Q: How does an antibody grip a site where oily side chains lie among positive charges and exposed backbone? The target is peptidyl-prolyl cis-trans isomerase C from Pseudomonas alcaligenes.

Target: MPKAMARHILVKTEAEAAALKKRIAAGEAFDVLAKKYSTCPSGKKGGDLGEVRPGQMVRAVDQVIFKKPLREVHGPVKTQFGYHLIQVFYRE

Starting Fv: VH: EVQLVESGGGLVQPGRSLTLSCGASGFTFSDYEMHWVRQAPGKGLEWVSGISSDGDDTGYADSVKGRFIISRDNAKNSLYLHMRSLTAEDTALYYCAKQDSDLFIMAPYFGYWGQGTLVTVSS VL: QSVLTQPPSVSAAPGQKVAISCSGSTSNIGGYSVSWYQQFPGTAPKLLLYDNNKRPSGIPDRFSGSKSGTSATLGITGLQTGDEAVYFCSTYDYNLDGYLFGGGTKLTVL

Here is the predicted structure of the unmutated complex.
């Protein structure tokens, strides 16, 4: 069974997510922004999702974690929770 | 209040096609994965198909793969199941189900169900 | 694996307790959370438990769940006649890339 290691930031609006993505591209630390702005409990750990297996999360996030290029920040990704920025470090 | 209303069921001959619809209200439809689950008379539940919130990813049970196509129209808050090559084994009450989850739970769950639409496949 | 294994029926007197088992494999229950559904005659299924043991609002704490290895269990204490229903377990299956349900367990309260 494949595995991945990823982190994310969850915010309420697409505009908030897009603004944070630009700030990360400009050099601000993803984990610091996650702690400050993410509405997900994982924000307290810098957005760390830990080890993820296929099918553990909603498909919109699952597809990014298992299909998109490593290390890039992906998003905004819309889900029932809001808008996500997702970064994948490792995938088997 | 979440409401899911299935329609389009009926009596159909084997080998024919039928399209089911599910109208959704009371939630932001485009945010949620949606599913079809069926129940043959006097039998248990069988997952049939699921579709991602944007419609780009679909899944099918082996029993319907290649014959059924799930789709959605987020502008119309509608979920569809296009069924082809129907057989008597497809006779069932077909439920529309809204997938919910807690933030990052290990498996999503079917939080809300419609009342179903009956498909009878008989000569 | 197209179905999770449940006993077809269980019964007990009002006020007593029952456990309903749900058996799967490493590709489903062994790796993924279990949900449970209650279905009364002539009605749609209703969510009873999710994420193995969490109760949605309105479900009393006499309904409980657990998971160990490739099996899950629904526990019901303080049985009431209103608990007579069919109970289904469900989970994701990695090999199917989809969902499985158990065959259902009919609870009779005598």

A: It has to bury the oily surfaces without stranding polar groups. All structures and binding changes here are computational predictions, not observations. Antibody residues are marked VH or VL and numbered sequentially along each chain; unmarked residues are the target's.

Q: What do VH Y32F and VH I105M do?

A: VH Tyr32 rests against Gln80, and VH Ile105 grazes Gln56. Computed binding goes down, so the starting design remains the current lead. The phenylalanine keeps Gln80 and the methionine reaches Met57, Phe81 and His84, but contacts elsewhere with Val58 and Cys40 disappear, perhaps offsetting those gains.

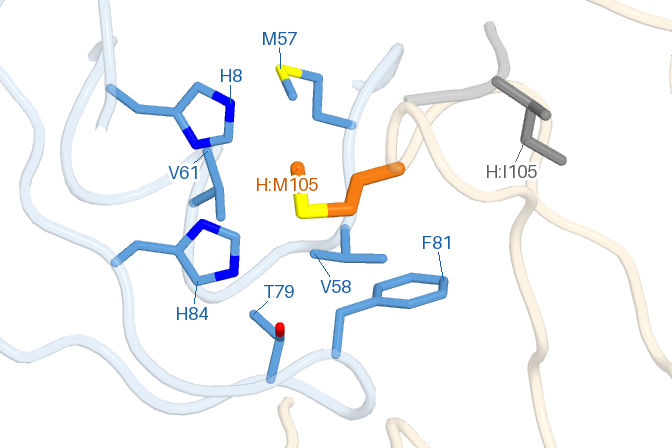
VH I105M near Met57, Phe81 and His84, with the old binder overlaid on the new pose: old side chain gray, new orange, target residues blue. Here and below, any dashes link polar atoms that lie close in one sampled model; the text goes by what most predictions agree on, which may be fewer bonds.

Q: And VH S101M with VH I105T?

A: In CDR-H3, VH Ser101 only brushes Val58, Gln80 and Phe81, as VH Ile105 does Gln56. The pair comes out ahead in the prediction and becomes the current lead. VH Met101 nestles against Val58, Thr79, Gln80 and Phe81, with a backbone hydrogen bond to Gln80, while VH Thr105 skims Met57. Filling a largely nonpolar patch probably helps, though neither mutation is isolated.

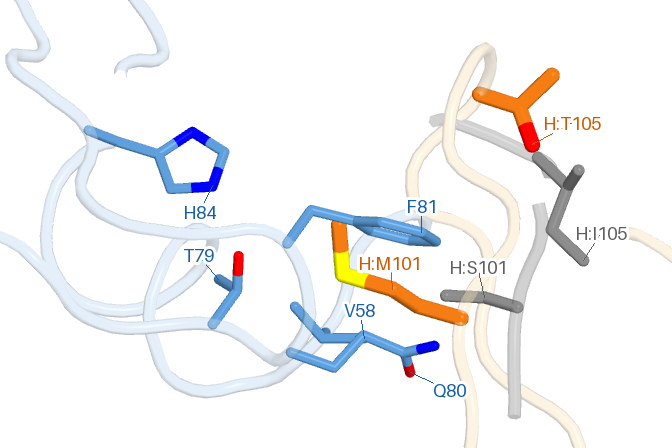
VH S101M and VH I105T, with Val58, Thr79, Gln80 and Phe81.

Q: What about VH D100E plus VH M101S?

A: VH Asp100 grazes Gln80, and VH Met101 fills that patch. This is a far poorer predicted binder. The glutamate finds no lasting partner and the serine hardly reaches the patch, consistent with a need for nonpolar bulk there.

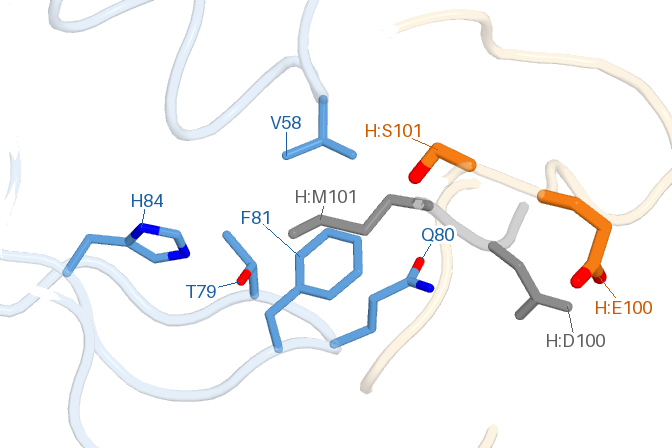
VH M101S and VH D100E, with Val58, Gln80 and Phe81.

Q: How do VH E33Y and VL Y92V fare?

A: VH Glu33 forms a salt bridge with Arg59 and hydrogen-bonds to its backbone; VL Tyr92 lies against Gly55. Computed binding goes down sharply. No reliable pose emerges, so blaming the lost charge pair or the lost ring is conjecture.

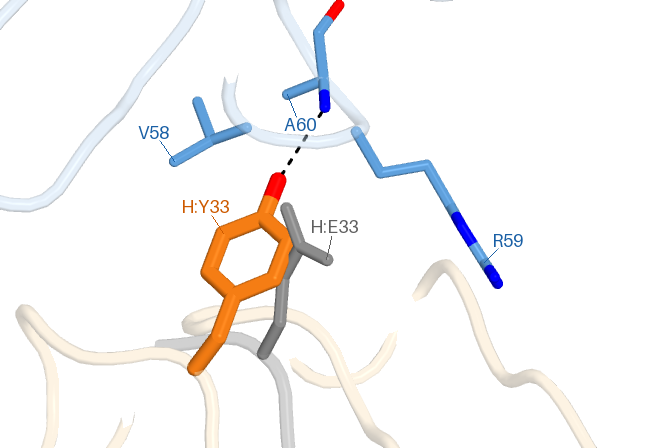
VH E33Y, with Val58, Arg59 and Ala60.

Q: What does VH S30D do alone?

A: VH Ser30 has no stable contact in the current lead. Predicted binding is essentially unchanged, and serine stays. The aspartate merely brushes Lys78, apparently too loosely for its charge to matter.

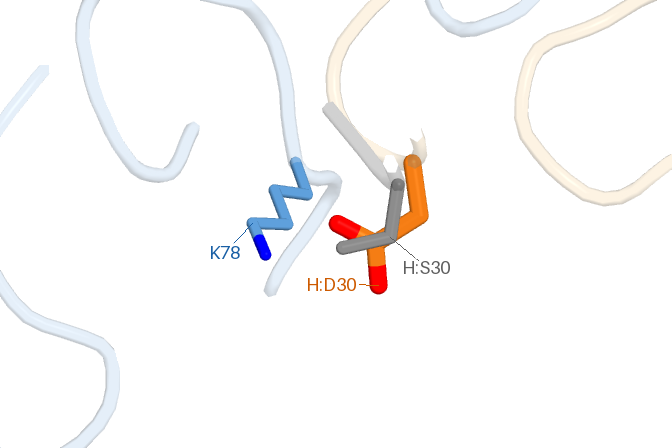
VH S30D beside Lys78.

Q: And VH T58G together with VH T105V?

A: VH Thr58 makes no lasting contact, and VH Thr105 skims Met57. The variant underperforms badly in silico. Neither new residue engages the target, and VH Met101 loses Thr79 and its hydrogen bond to Gln80. Either threonine may support loop shape, since glycine adds flexibility and valine removes a hydroxyl.

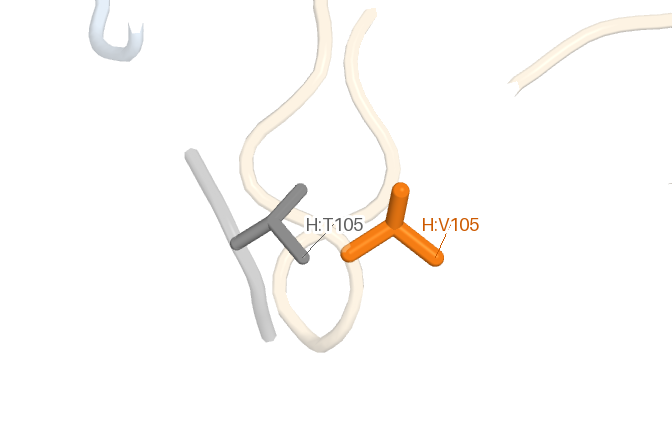
VH T105V, with no target residue near enough to draw.

Q: What happens with VH M101E and VH L103E?

A: VH Met101 covers its patch, and VH Leu103 leans on Pro41 and Phe81. The design is predicted to bind more weakly. Both glutamates still touch Phe81, but packing against Thr79, Gln80 and Pro41 is lost. Carboxylates are costly to strip of water, which likely suits this surface poorly.

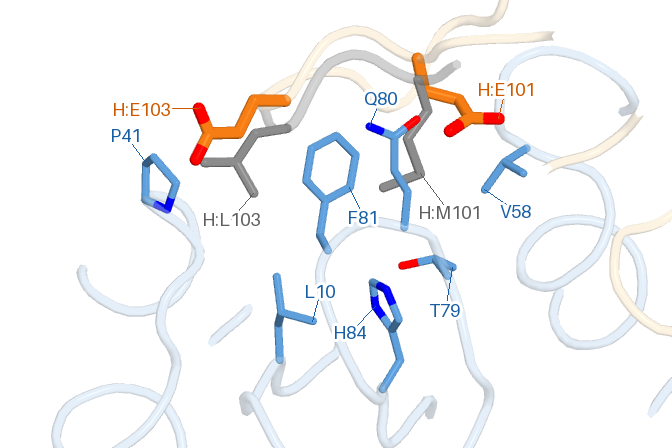
VH M101E and VH L103E, with Pro41, Val58 and Phe81.

Q: How about VL G31N and VL Y92L?

A: VL Gly31 grazes Arg53, while VL Tyr92 covers Gly55. This round comes out behind in the prediction. The asparagine adds contact with Met1 and a hydrogen bond to Arg53, and the leucine retains Gly55, so the local contacts don't explain the decline.

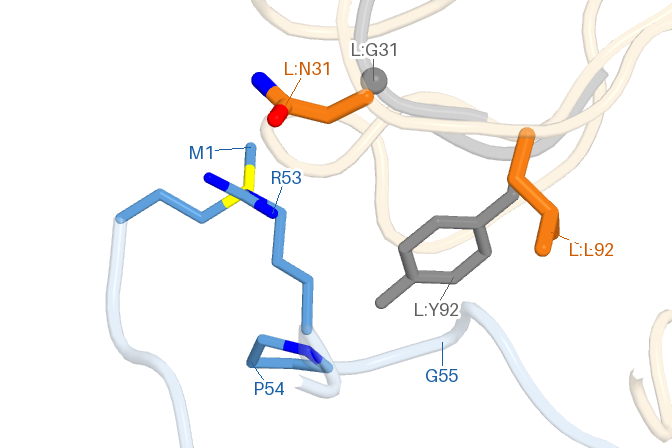
VL G31N and VL Y92L, with Met1, Arg53 and Gly55.

Q: And VH G59D with VL Y32D?

A: VH Gly59 scarcely meets Arg59; VL Tyr32 spans Met1, Pro54, Gly55 and Gln56 and hydrogen-bonds to the Pro54 backbone. Computed binding holds about level, and neither mutation is kept. VH Asp59 gains a salt bridge with Arg59, while VL Asp32 has only Gly55 and a bond to the Gln56 backbone. Gain and loss may cancel.

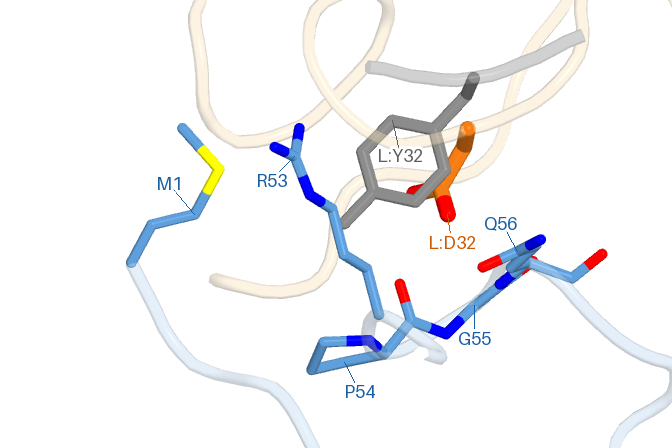
VL Y32D, with Met1, Pro54, Gly55 and Gln56.

Q: What does VH D31E change?

A: VH Asp31 forms a salt bridge with Lys78. The prediction is roughly a tie, so aspartate stays. Glutamate makes the same bridge, suggesting that either length serves.

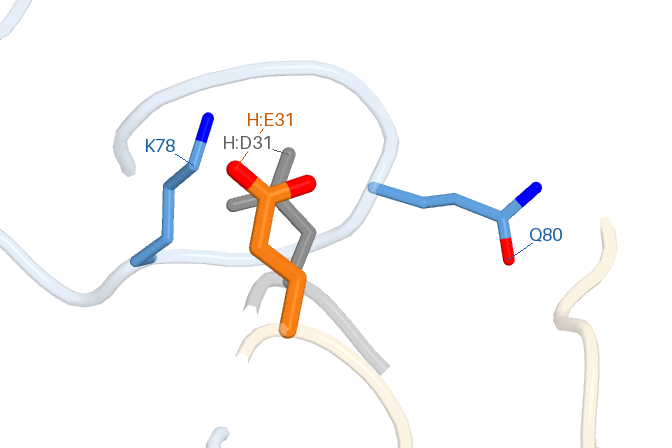
VH D31E, with Lys78 and Gln80.

Q: And VH D102S?

A: VH Asp102 lightly touches Phe81. The mutant outperforms the current lead in silico and replaces it. Serine touches Phe81 just as lightly, while VH Met106 gains contact with His84. Removing a charge beside a nonpolar patch may help, or the loop may settle differently.

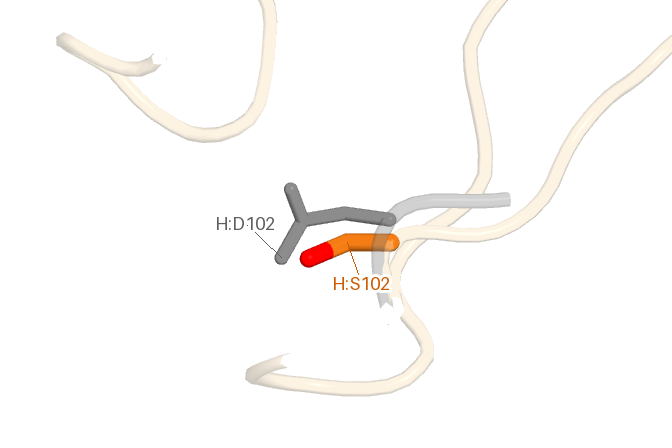
VH D102S, with no target residue within drawing range.

Q: What comes of VH E33Q with VL Y94F?

A: VH Glu33 pairs its charge with Arg59, and VL Tyr94 rests on Met1 and Pro54. The result is a poorer predicted binder. Glutamine hydrogen-bonds to the Arg59 backbone but cannot form the salt bridge, while phenylalanine keeps both contacts and adds Pro2. The missing charge is the likelier cause, though the missing hydroxyl could contribute.

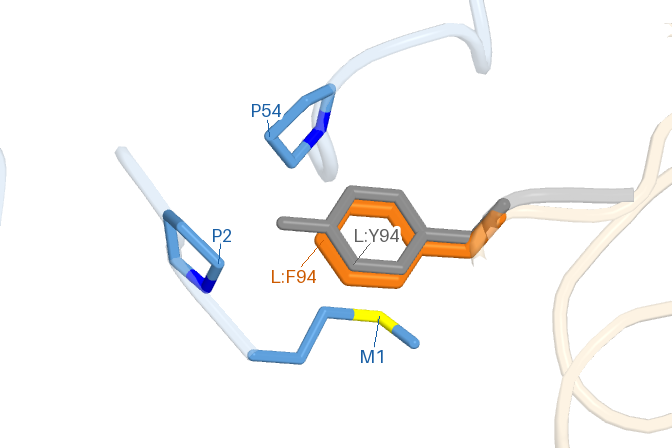
VL Y94F, with Met1, Pro2 and Pro54.

Q: What do VH M101E and VH L103E do with VH Ser102 in place?

A: VH Met101 still covers Val58, Thr79, Gln80 and Phe81, and VH Leu103 meets Pro41 and Phe81. The variant is predicted to bind much more weakly. Contacts with Thr79 and Pro41 vanish again, and burying charge remains the likely cost.

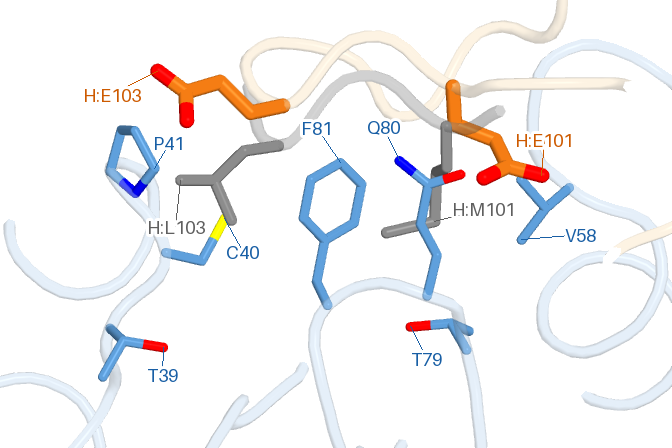
VH M101E and VH L103E, with Pro41, Thr79 and Phe81.

Q: And if VH M101E comes with VH L103Y instead?

A: The same methionine and leucine are replaced, both lying against Phe81. This round comes out far behind in the prediction. The tyrosine retains Pro41 and Phe81 and adds a hydrogen bond to the Thr39 backbone, while the glutamate again lacks Thr79. Suspicion falls on VH Glu101, common to all three such variants, although it never appears alone.

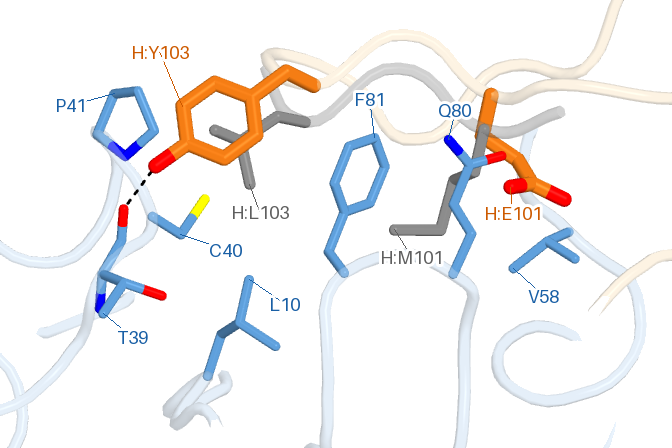
VH M101E and VH L103Y, with Thr39, Pro41, Val58 and Phe81.

Q: How do VH P108V and VL S33Y fare?

A: VH Pro108 sits against Met57, and VL Ser33 has no lasting partner. Computed binding goes up, and both mutations join the current lead. VH Val108 contacts Met57 and Val58 and makes a backbone-to-backbone hydrogen bond with Gln56, which VL Tyr33 only grazes. Valine has the backbone NH that proline lacks, a plausible source of the gain, but the two mutations are not separated.

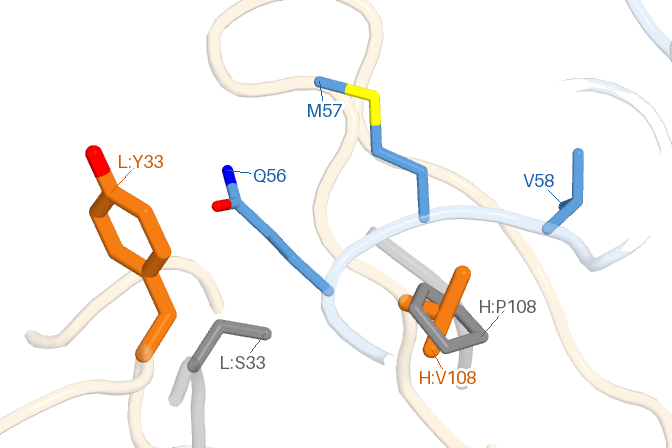
VH P108V and VL S33Y, with Gln56, Met57 and Val58.

Q: Which design is best overall?

A: That last one, carrying VH S101M, D102S, I105T and P108V with VL S33Y. It is predicted to bind far more tightly than the start, and its interface is modelled with confidence.

Final Fv: VH: EVQLVESGGGLVQPGRSLTLSCGASGFTFSDYEMHWVRQAPGKGLEWVSGISSDGDDTGYADSVKGRFIISRDNAKNSLYLHMRSLTAEDTALYYCAKQDMSLFTMAVYFGYWGQGTLVTVSS VL: QSVLTQPPSVSAAPGQKVAISCSGSTSNIGGYYVSWYQQFPGTAPKLLLYDNNKRPSGIPDRFSGSKSGTSATLGITGLQTGDEAVYFCSTYDYNLDGYLFGGGTKLTVL

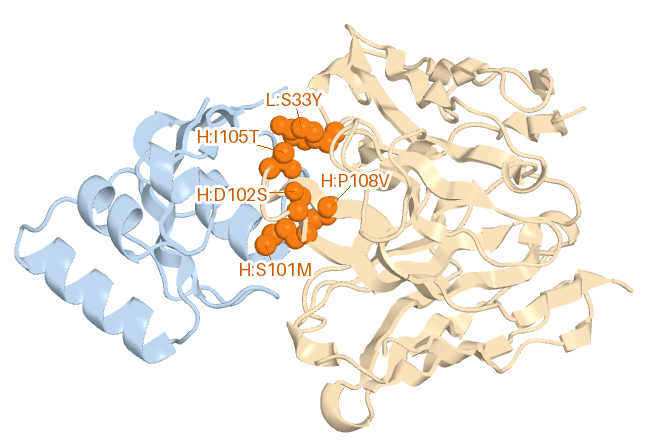
The whole final complex, target pale blue and binder pale orange, with side chains that differ from the start as orange spheres.

Q: So what does this target want from a binder?

A: The predictions favor a CDR-H3 with a nonpolar face: VH Met101 on Val58, Thr79 and Phe81, VH Leu103 on Cys40, Pro41 and Phe81, and VH Met106 and VH Val108 around Met57. Small, neutral, polar residues suit VH 102 and 105, and the backbones of VH 105 and 108 hydrogen-bond to Gln56.

Around that core, they favor acids facing the positive charges, at VH 31 for Lys78 and at VH 33 and 57 for Arg59, while VL Tyr32, Tyr92 and Tyr94 cover Met1 and the stretch around Gly55. With the caution that these mutations come in pairs, they argue against glutamate at VH 101 and 103, serine at VH 101, a nonpolar side chain at VH 105, and giving up the acid at VH 33 or the ring at VL 92.